User: The target is a DUF4125 domain-containing protein from Desulfovibrionaceae: MAKDKRTQLIEQIIKLELDMFLAVNNRGGTSLCQERPESFRIMRNMTHSVLPYEYLESYLADLEQAVIDKRNLMTEKYALMEGLIPKQNNSPAITEIVSMESEWRKEVAAQFPRSVHPDGHQSFCLYLGSELQTYSPKTLDIYLAYAQSVQEKHGNLVRERYEILMRMLGYESLTHCEESIAKPVK

The starting nanobody is: EVQLVESGGGLVKPGGSLRLSCAASGFTVSDLVMAWFRQAPGKEREFVSAITRNGRTLYADSVKGRFTISRDNAKNSLYLQMNSLRAEDTAVYYCARLLDLAFLFWGTGSAYWGQGTLVTVSS

A model of the two together, with the target as the first chain:
């Protein structure tokens, strides 16, 4: 079986993101994760794998348009995270998405504190908010609608991302990882 | 209790090779993500390499192609084979049992650390 369209989209997205990531021009200072391209790929795969096909198409188009415009979305995101540029996107969707995912992360960290450490909460929200600043209005609207549908069904998108991450790392589940860290020896 | 004991550090000339070992007790190395970090004087501890539960290996760009992480489940040990050593590889090397997956996102996460083993690369 050939790879399905969804897998192909995610691979195309990650290729463009990695190209942008490796081109971020702050090598004189902290290179956030430039030393870890495989970690970057794992993170981006986890991030995108829970999102619907419509999002993937729209975000790929955002990345492709950024290339045409000679913009580097990774440079913009990390500059926002470091406070080097001001917020430029005032969409209320950004605040709403970050609020929902903040609450979801708190739930995951409360249930799985060894696997998902509470101390990472602020960094998580900063990263997410900075990334959403780089999204087109269309991509933001698709994301928000999907996050709202997950919330309405009492789901947890952050939980779903960590479950994918666990399987990528060789755990059966987030529960399995939590138990493995807690397990006494012998 | 959890213990990690690193060994194999020493003085080596540029271009040389060294193999670091980490003997683990109090847990099974193959049950968790295990890693190597290093810290040069006056610098923050930085990621070197990791091996996931299913054997996927991850490397910092500065060491990729020169360093190889591995484990021996029968000896409950983690290894770092270091080839083509450079002066900038001089550091204390730490074996780590990762408690937090932050190493995938932000660099150094929460971990249980060994005492470290010094590697000096010098003419």
């Amino acid at each position: 079986m050939a790879k399905d369209k969804r897998t192909q989209l995610i691979e195309q997205i990650i290729k463009l993101e990695l190209d942008m990531f490796l081109a971020v021009n702050n090598r004189g200072g902290t290179s956030l994760c430039q030393e870890r391209p495989e970690s970057f790929r794992i993170m981006r795969n986890m991030t995108h794998s829970v999102l619907p096909y419509e999002y993937l198409e729209s975000y790929l188009a955002d990345l492709e348009q950024a290339v045409i415009d000679k913009r580097n979305l990774m440079t913009e995101k990390y500059a926002l995270m470091e406070g080097l540029i001001p917020k430029q996107n005032n969409s209320p969707a950004i605040t709403e998405i970050v609020s929902m995912e903040s609450e979801w992360r708190k739930e995951v960290a409360a249930q799985f504190p060894r696997s998902v450490h509470p101390d990472g909460h602020q960094s998580f929200c900063l990263y997410l908010g900075s990334e959403l600043q780089t999204y087109s209005p269309k991509t933001l609207d698709i994301y928000l609608a999907y996050a709202q549908s997950v919330q309405e069904k009492h789901g947890n998108l952050v939980r779903e991302r960590y479950e994918i991450l666990m399987r990528m790392l060789g755990y059966e589940s987030l529960t399995h990882c939590e138990e493995s860290i807690a397990k006494p020896v012998k | 209790e959890v213990q990690l004991v690193e060994s194999g550090g020493g003085l080596v000339k540029p271009g040389g090779s060294l193999r670091l070992s980490c003997a683990a007790s109090g847990f099974t190395v193959s049950d968790l993500v295990m890693a190597w970090f290093r810290q040069a004087p006056g610098k923050e501890r930085e990621f070197v390499s990791a091996i996931t539960r299913n054997g996927r290996t991850l490397y910092a760009d500065s060491v990729k192609g020169r360093f190889t992480i591995s484990r021996d489940n029968a000896k409950n040990s983690l290894y770092l084979q270091m080839n083509s050593l450079r002066a900038e590889d001089t550091a204390v090397y730490y074996c780590a049992r990762l408690l937090d997956l932050a190493f995938l996102f932000w660099g150094t996460g929460s971990a249980y650390w060994g005492q470290g083993t010094l590697v000096t690369v010098s003419s």

How does it sit on the target?

Model: All structures and outcomes here are computed predictions, untested by experiment. Numbering runs sequentially along each chain.

The binder's Val33, Thr52, Leu101 and Leu104 gather around target Leu169. In CDR3, Phe105 and Trp106 rest against target Met43 and Tyr127, respectively, while the framework meets target Glu35, Arg36 and Pro37. This design is our first incumbent, the best so far, on which mutations are made.

User: Does R53Y raise, lower or preserve predicted binding?

Model: It lowers it sharply. Arg53 in CDR2 hydrogen-bonds to the target backbone at Leu169 and Gly170 and lies against target Tyr171. With tyrosine, no reliable pose emerges, perhaps because a rigid ring cannot follow arginine's path along this loop.

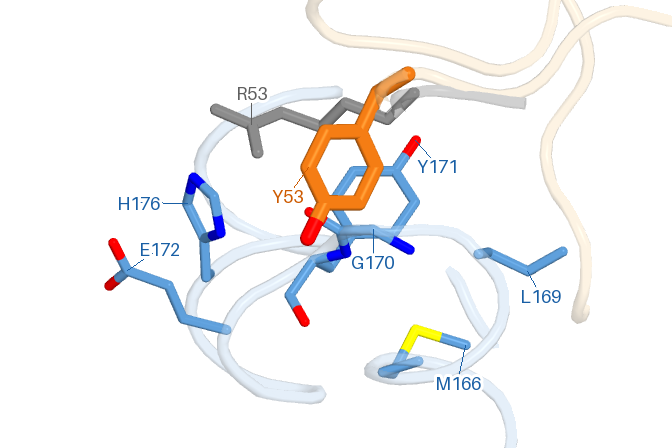
R53Y is overlaid on the earlier pose near target Leu169, Gly170 and Tyr171, with the old side chain gray, the new orange and target residues blue. Each close-up shows one of several predicted models, with close polar atoms joined by dashes; a bond that most other predictions lack is treated as absent in the text.

User: Is L32F expected to enhance or reduce affinity?

Model: It is expected to reduce it greatly. Leu32 in CDR1 nestles against target Ser180 and Ile181, and the mutant cannot be placed with confidence. Phenylalanine may be too bulky beside that helix.

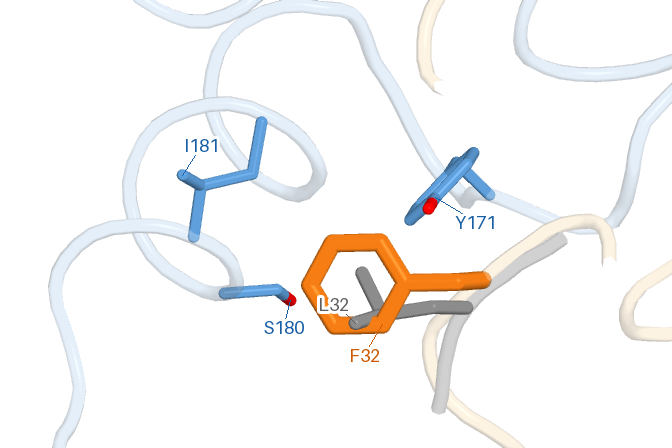
L32F is shown beside target Tyr171, Ser180 and Ile181.

User: Is predicted binding preserved in the R97D design?

Model: No, it is much reduced. Arg97 in CDR3 hydrogen-bonds to the backbone of target Ile181. Aspartate is shorter, oppositely charged and unable to donate that bond, which may explain why the design finds no convincing pose.

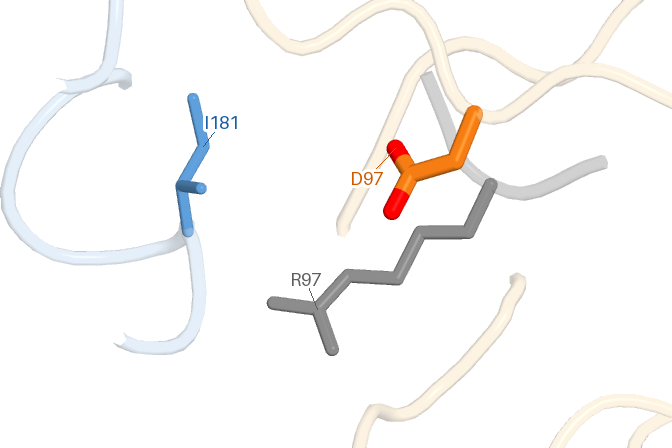
R97D is shown beside target Ile181.

User: After L58F, is the binder predicted to attach better than before?

Model: No, far less well. Leu58 in CDR2 leans on target Ile42, whereas the mutant's placement is uncertain. Both side chains are hydrophobic, so size or shape is the likelier problem.

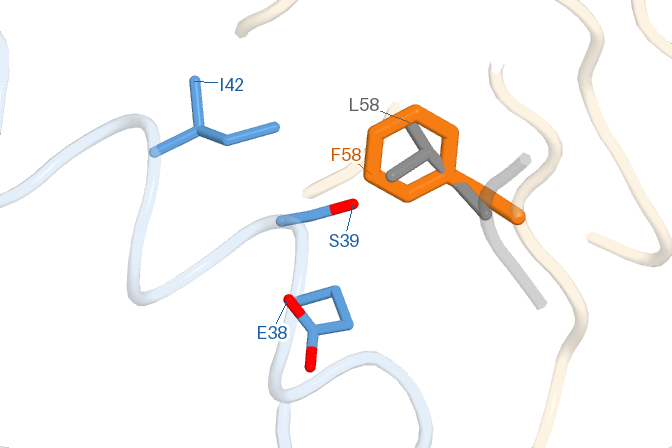
L58F appears with target Glu38, Ser39 and Ile42.

User: Does L58Y+L101P raise, lower or preserve modelled binding?

Model: It lowers it severely. In the incumbent, Leu58 touches target Ile42, and Leu101 in CDR3 touches target Met166 and Leu169. The double mutant has no dependable pose, and this design alone cannot assign the blame.

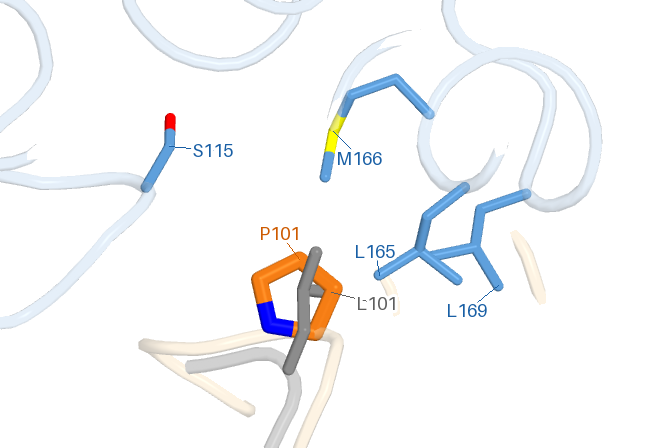
The pair's L101P mutation appears with target Ser115, Leu165, Met166 and Leu169.

User: Is L101P alone expected to be affinity-enhancing or affinity-reducing?

Model: It is expected to be enhancing, and this design becomes the incumbent. Pro101 keeps the contacts with target Met166 and Leu169 and adds Ser115 and Leu165, while binder Asp100 also reaches target Ser115. Proline restricts the backbone and may hold CDR3 in a suitable shape. This implicates Tyr58 in the previous loss, consistent with rings fitting poorly there.

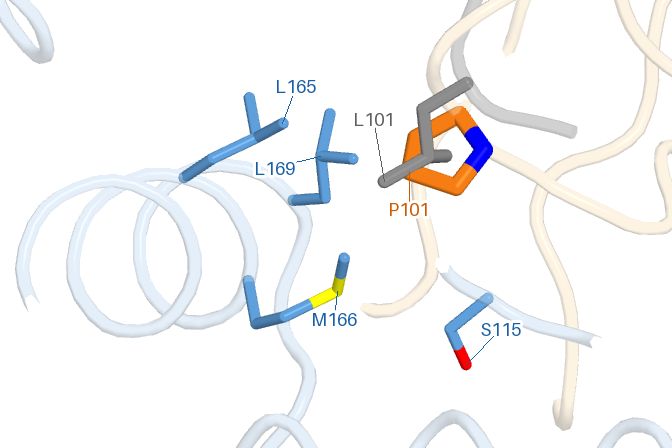
L101P is shown among target Ser115, Leu165, Met166 and Leu169.

User: Is predicted binding preserved with T28W+S110N?

Model: It is preserved and improved, so both mutations join Pro101 in the incumbent. Thr28 in CDR1 has no lasting contact, but the larger tryptophan reaches target Val185. In CDR3, Ser110 only grazes target His117, whereas asparagine settles against it. Binder Leu32 and Val33 also gain contact with target Tyr171. Either mutation, or both, could be responsible.

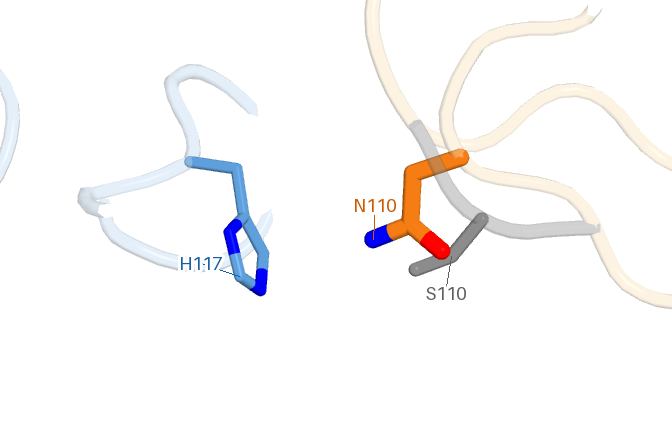
The pair's S110N mutation appears beside target His117.

User: Does the modelled binder attach better after F103Y?

Model: No, it attaches less well. Either residue at this CDR3 position bonds to target Arg36 through its own backbone, so the added hydroxyl gains no partner. Elsewhere, binder Val33 loses target Tyr171 and binder Pro101 loses target Leu165, suggesting a shift in packing.

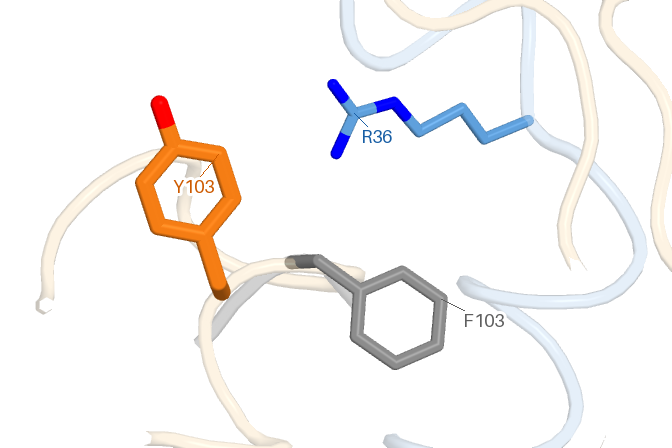
F103Y is shown beside target Arg36.

User: Indicate whether G26L+F105I raises, lowers or preserves predicted binding.

Model: It lowers it greatly. Gly26 in CDR1 only brushes target Val185, while binder Phe105 lies against target Met43 and Leu165. No trustworthy pose remains. Removing the ring from that hydrophobic patch is a plausible cause, but so is losing glycine's flexibility.

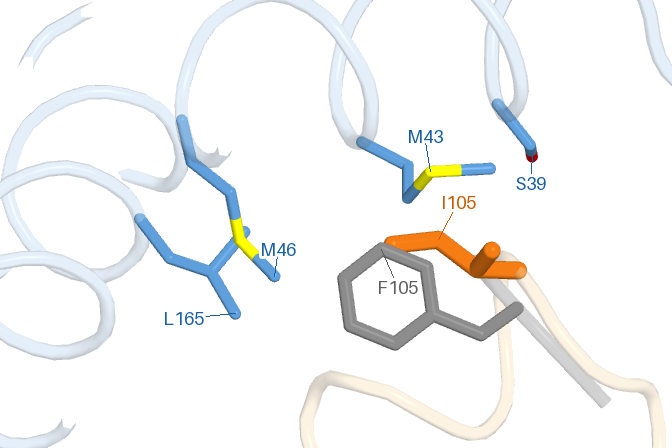
The pair's F105I mutation appears with target Ser39, Met43, Met46 and Leu165.

User: Is the reversion W28T expected to enhance or reduce affinity?

Model: It is expected to reduce it, so Trp28 stays. Threonine gives up the contact with target Val185, and binder Leu58 loses touch with target Glu38. The tryptophan's reach appears useful in this incumbent.

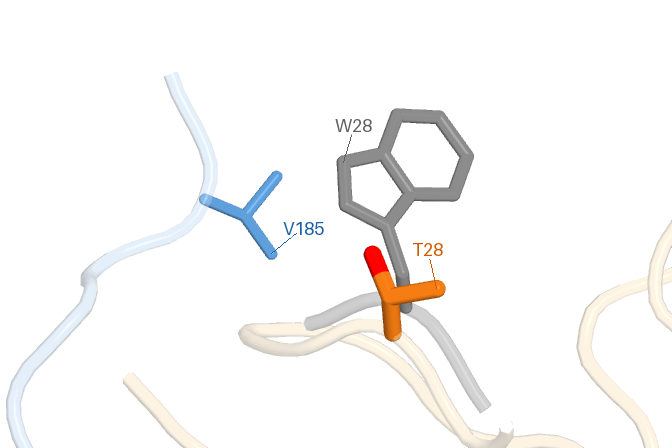
W28T is shown beside target Val185.

User: Is computed binding preserved in the T52R design?

Model: No, it falls steeply. Thr52 in CDR2 sits against target Leu169, and the arginine design has no clear placement. A long, charged side chain probably fits badly in this compact, hydrophobic spot.

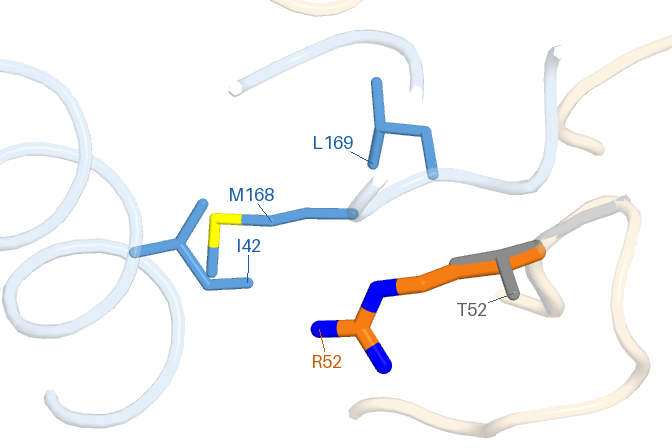
T52R is overlaid on the earlier pose near target Ile42, Met168 and Leu169.

User: After N54W+G107K, is the binder predicted to attach better?

Model: No, much less well. Asn54 in CDR2 rests on target Gly170, and Gly107 in CDR3 skims target Arg36. Both mutations add bulk, but without a credible pose the contacts cannot show which does the damage.

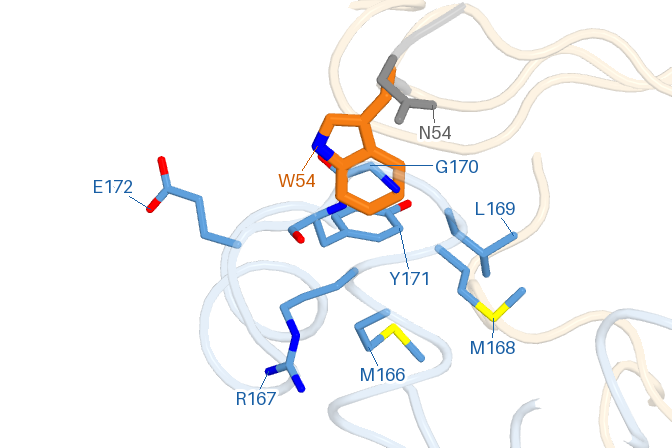
The pair's N54W mutation is overlaid on the earlier pose near target Met168, Leu169 and Gly170.

User: Does L99D raise, lower or preserve predicted binding?

Model: It raises it, and Asp99 enters the incumbent. This CDR3 position touches target Ile181 both before and after. The backbone of binder Leu104 gains a hydrogen bond to target Ser39, while binder Pro101 loses target Leu165. The loop may settle differently, though the contacts do not fully explain the gain.

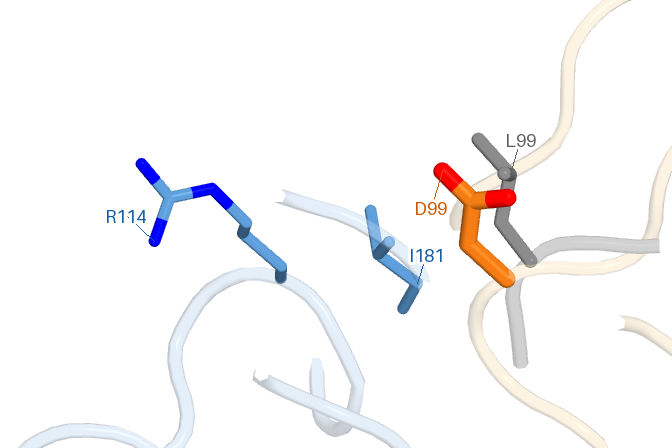
L99D appears with target Arg114 and Ile181.

User: With Asp99 in place, is W28T expected to enhance or reduce affinity?

Model: It is expected to do neither, and the incumbent keeps Trp28. The contact with target Val185 disappears again, but this time no other is lost. The value of the tryptophan seems to depend on the rest of the binder.

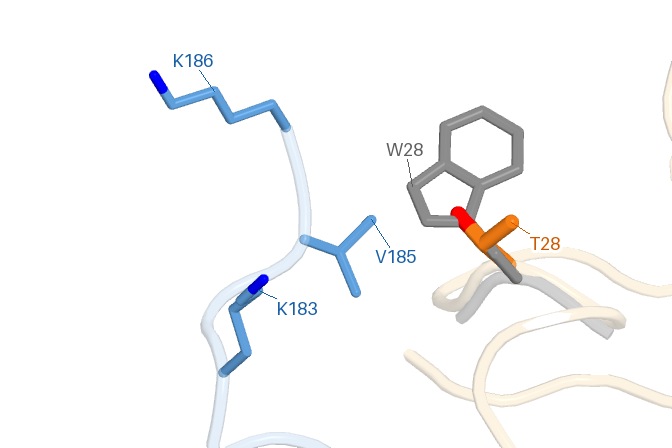
W28T appears with target Lys183, Val185 and Lys186.

User: Is predicted binding preserved with N54W+F103D?

Model: No, it is greatly reduced. Binder Trp54 still touches target Gly170, but binder Asp103 scarcely meets target Arg36, losing the backbone hydrogen bond that phenylalanine makes. Binder Arg53 also parts from target His176, and binder Tyr59 loses its backbone bond to target Glu38. The effects of the two mutations cannot be separated.

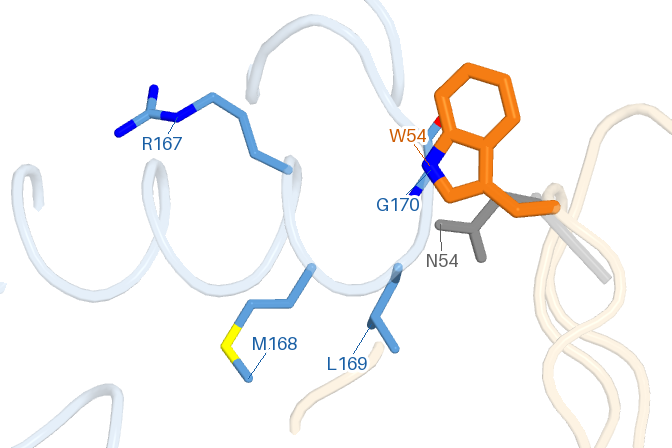
The pair's N54W mutation appears with target Arg167, Met168, Leu169 and Gly170.

User: Does the modelled binder attach better after T52V+N54Y?

Model: No, it attaches far less well. Binder Val52 keeps the contact with target Leu169, and binder Tyr54 stays on target Gly170, adding a hydrogen bond to its backbone. Binder Ala102 also gains target Tyr162. However, binder Arg53 loses target His176, and binder Leu104 loses its bond to target Ser39. New contacts apparently need not repay disruption elsewhere, though neither mutation is isolated.

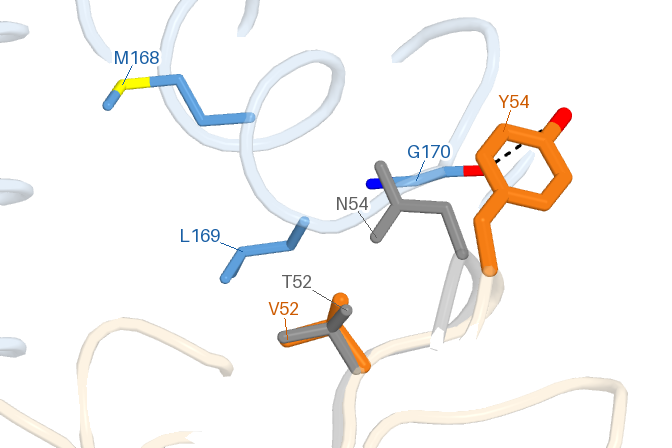
T52V+N54Y is shown beside target Met168, Leu169 and Gly170.

User: Which design is best overall?

Model: The incumbent carrying T28W+L99D+L101P+S110N, which is predicted to bind far better than the start, with moderate confidence in its interface: EVQLVESGGGLVKPGGSLRLSCAASGFWVSDLVMAWFRQAPGKEREFVSAITRNGRTLYADSVKGRFTISRDNAKNSLYLQMNSLRAEDTAVYYCARLDDPAFLFWGTGNAYWGQGTLVTVSS

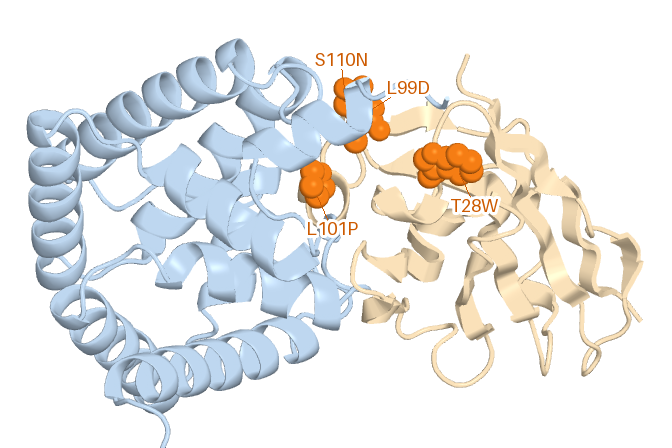
The whole complex shows the target in pale blue, the binder in pale orange and the side chains that differ from the start as orange spheres.

User: What does this target want from a binder?

Model: The predictions favor compact binder residues around target Leu169, namely Val33, Thr52 and Pro101, with binder Arg53 bonding to the adjoining target backbone. Near target Ile181, they favor the binder's aliphatic Leu32, hydrogen-bonding Arg97 and small, acidic Asp99. The hydrophobic stretch at target Ile42 and Met43 is covered by binder Leu58, Phe105 and Trp106. The binder's Trp28 helps in only one of two backgrounds, and its Asn110 is never introduced alone.

They disfavor the aromatic replacements tried at binder positions 32, 53 and 58, arginine at 52, aspartate at 97 and tyrosine at 103. Large rings at 54, aspartate at 103 and isoleucine at 105 also look risky, although that evidence comes only from paired mutations.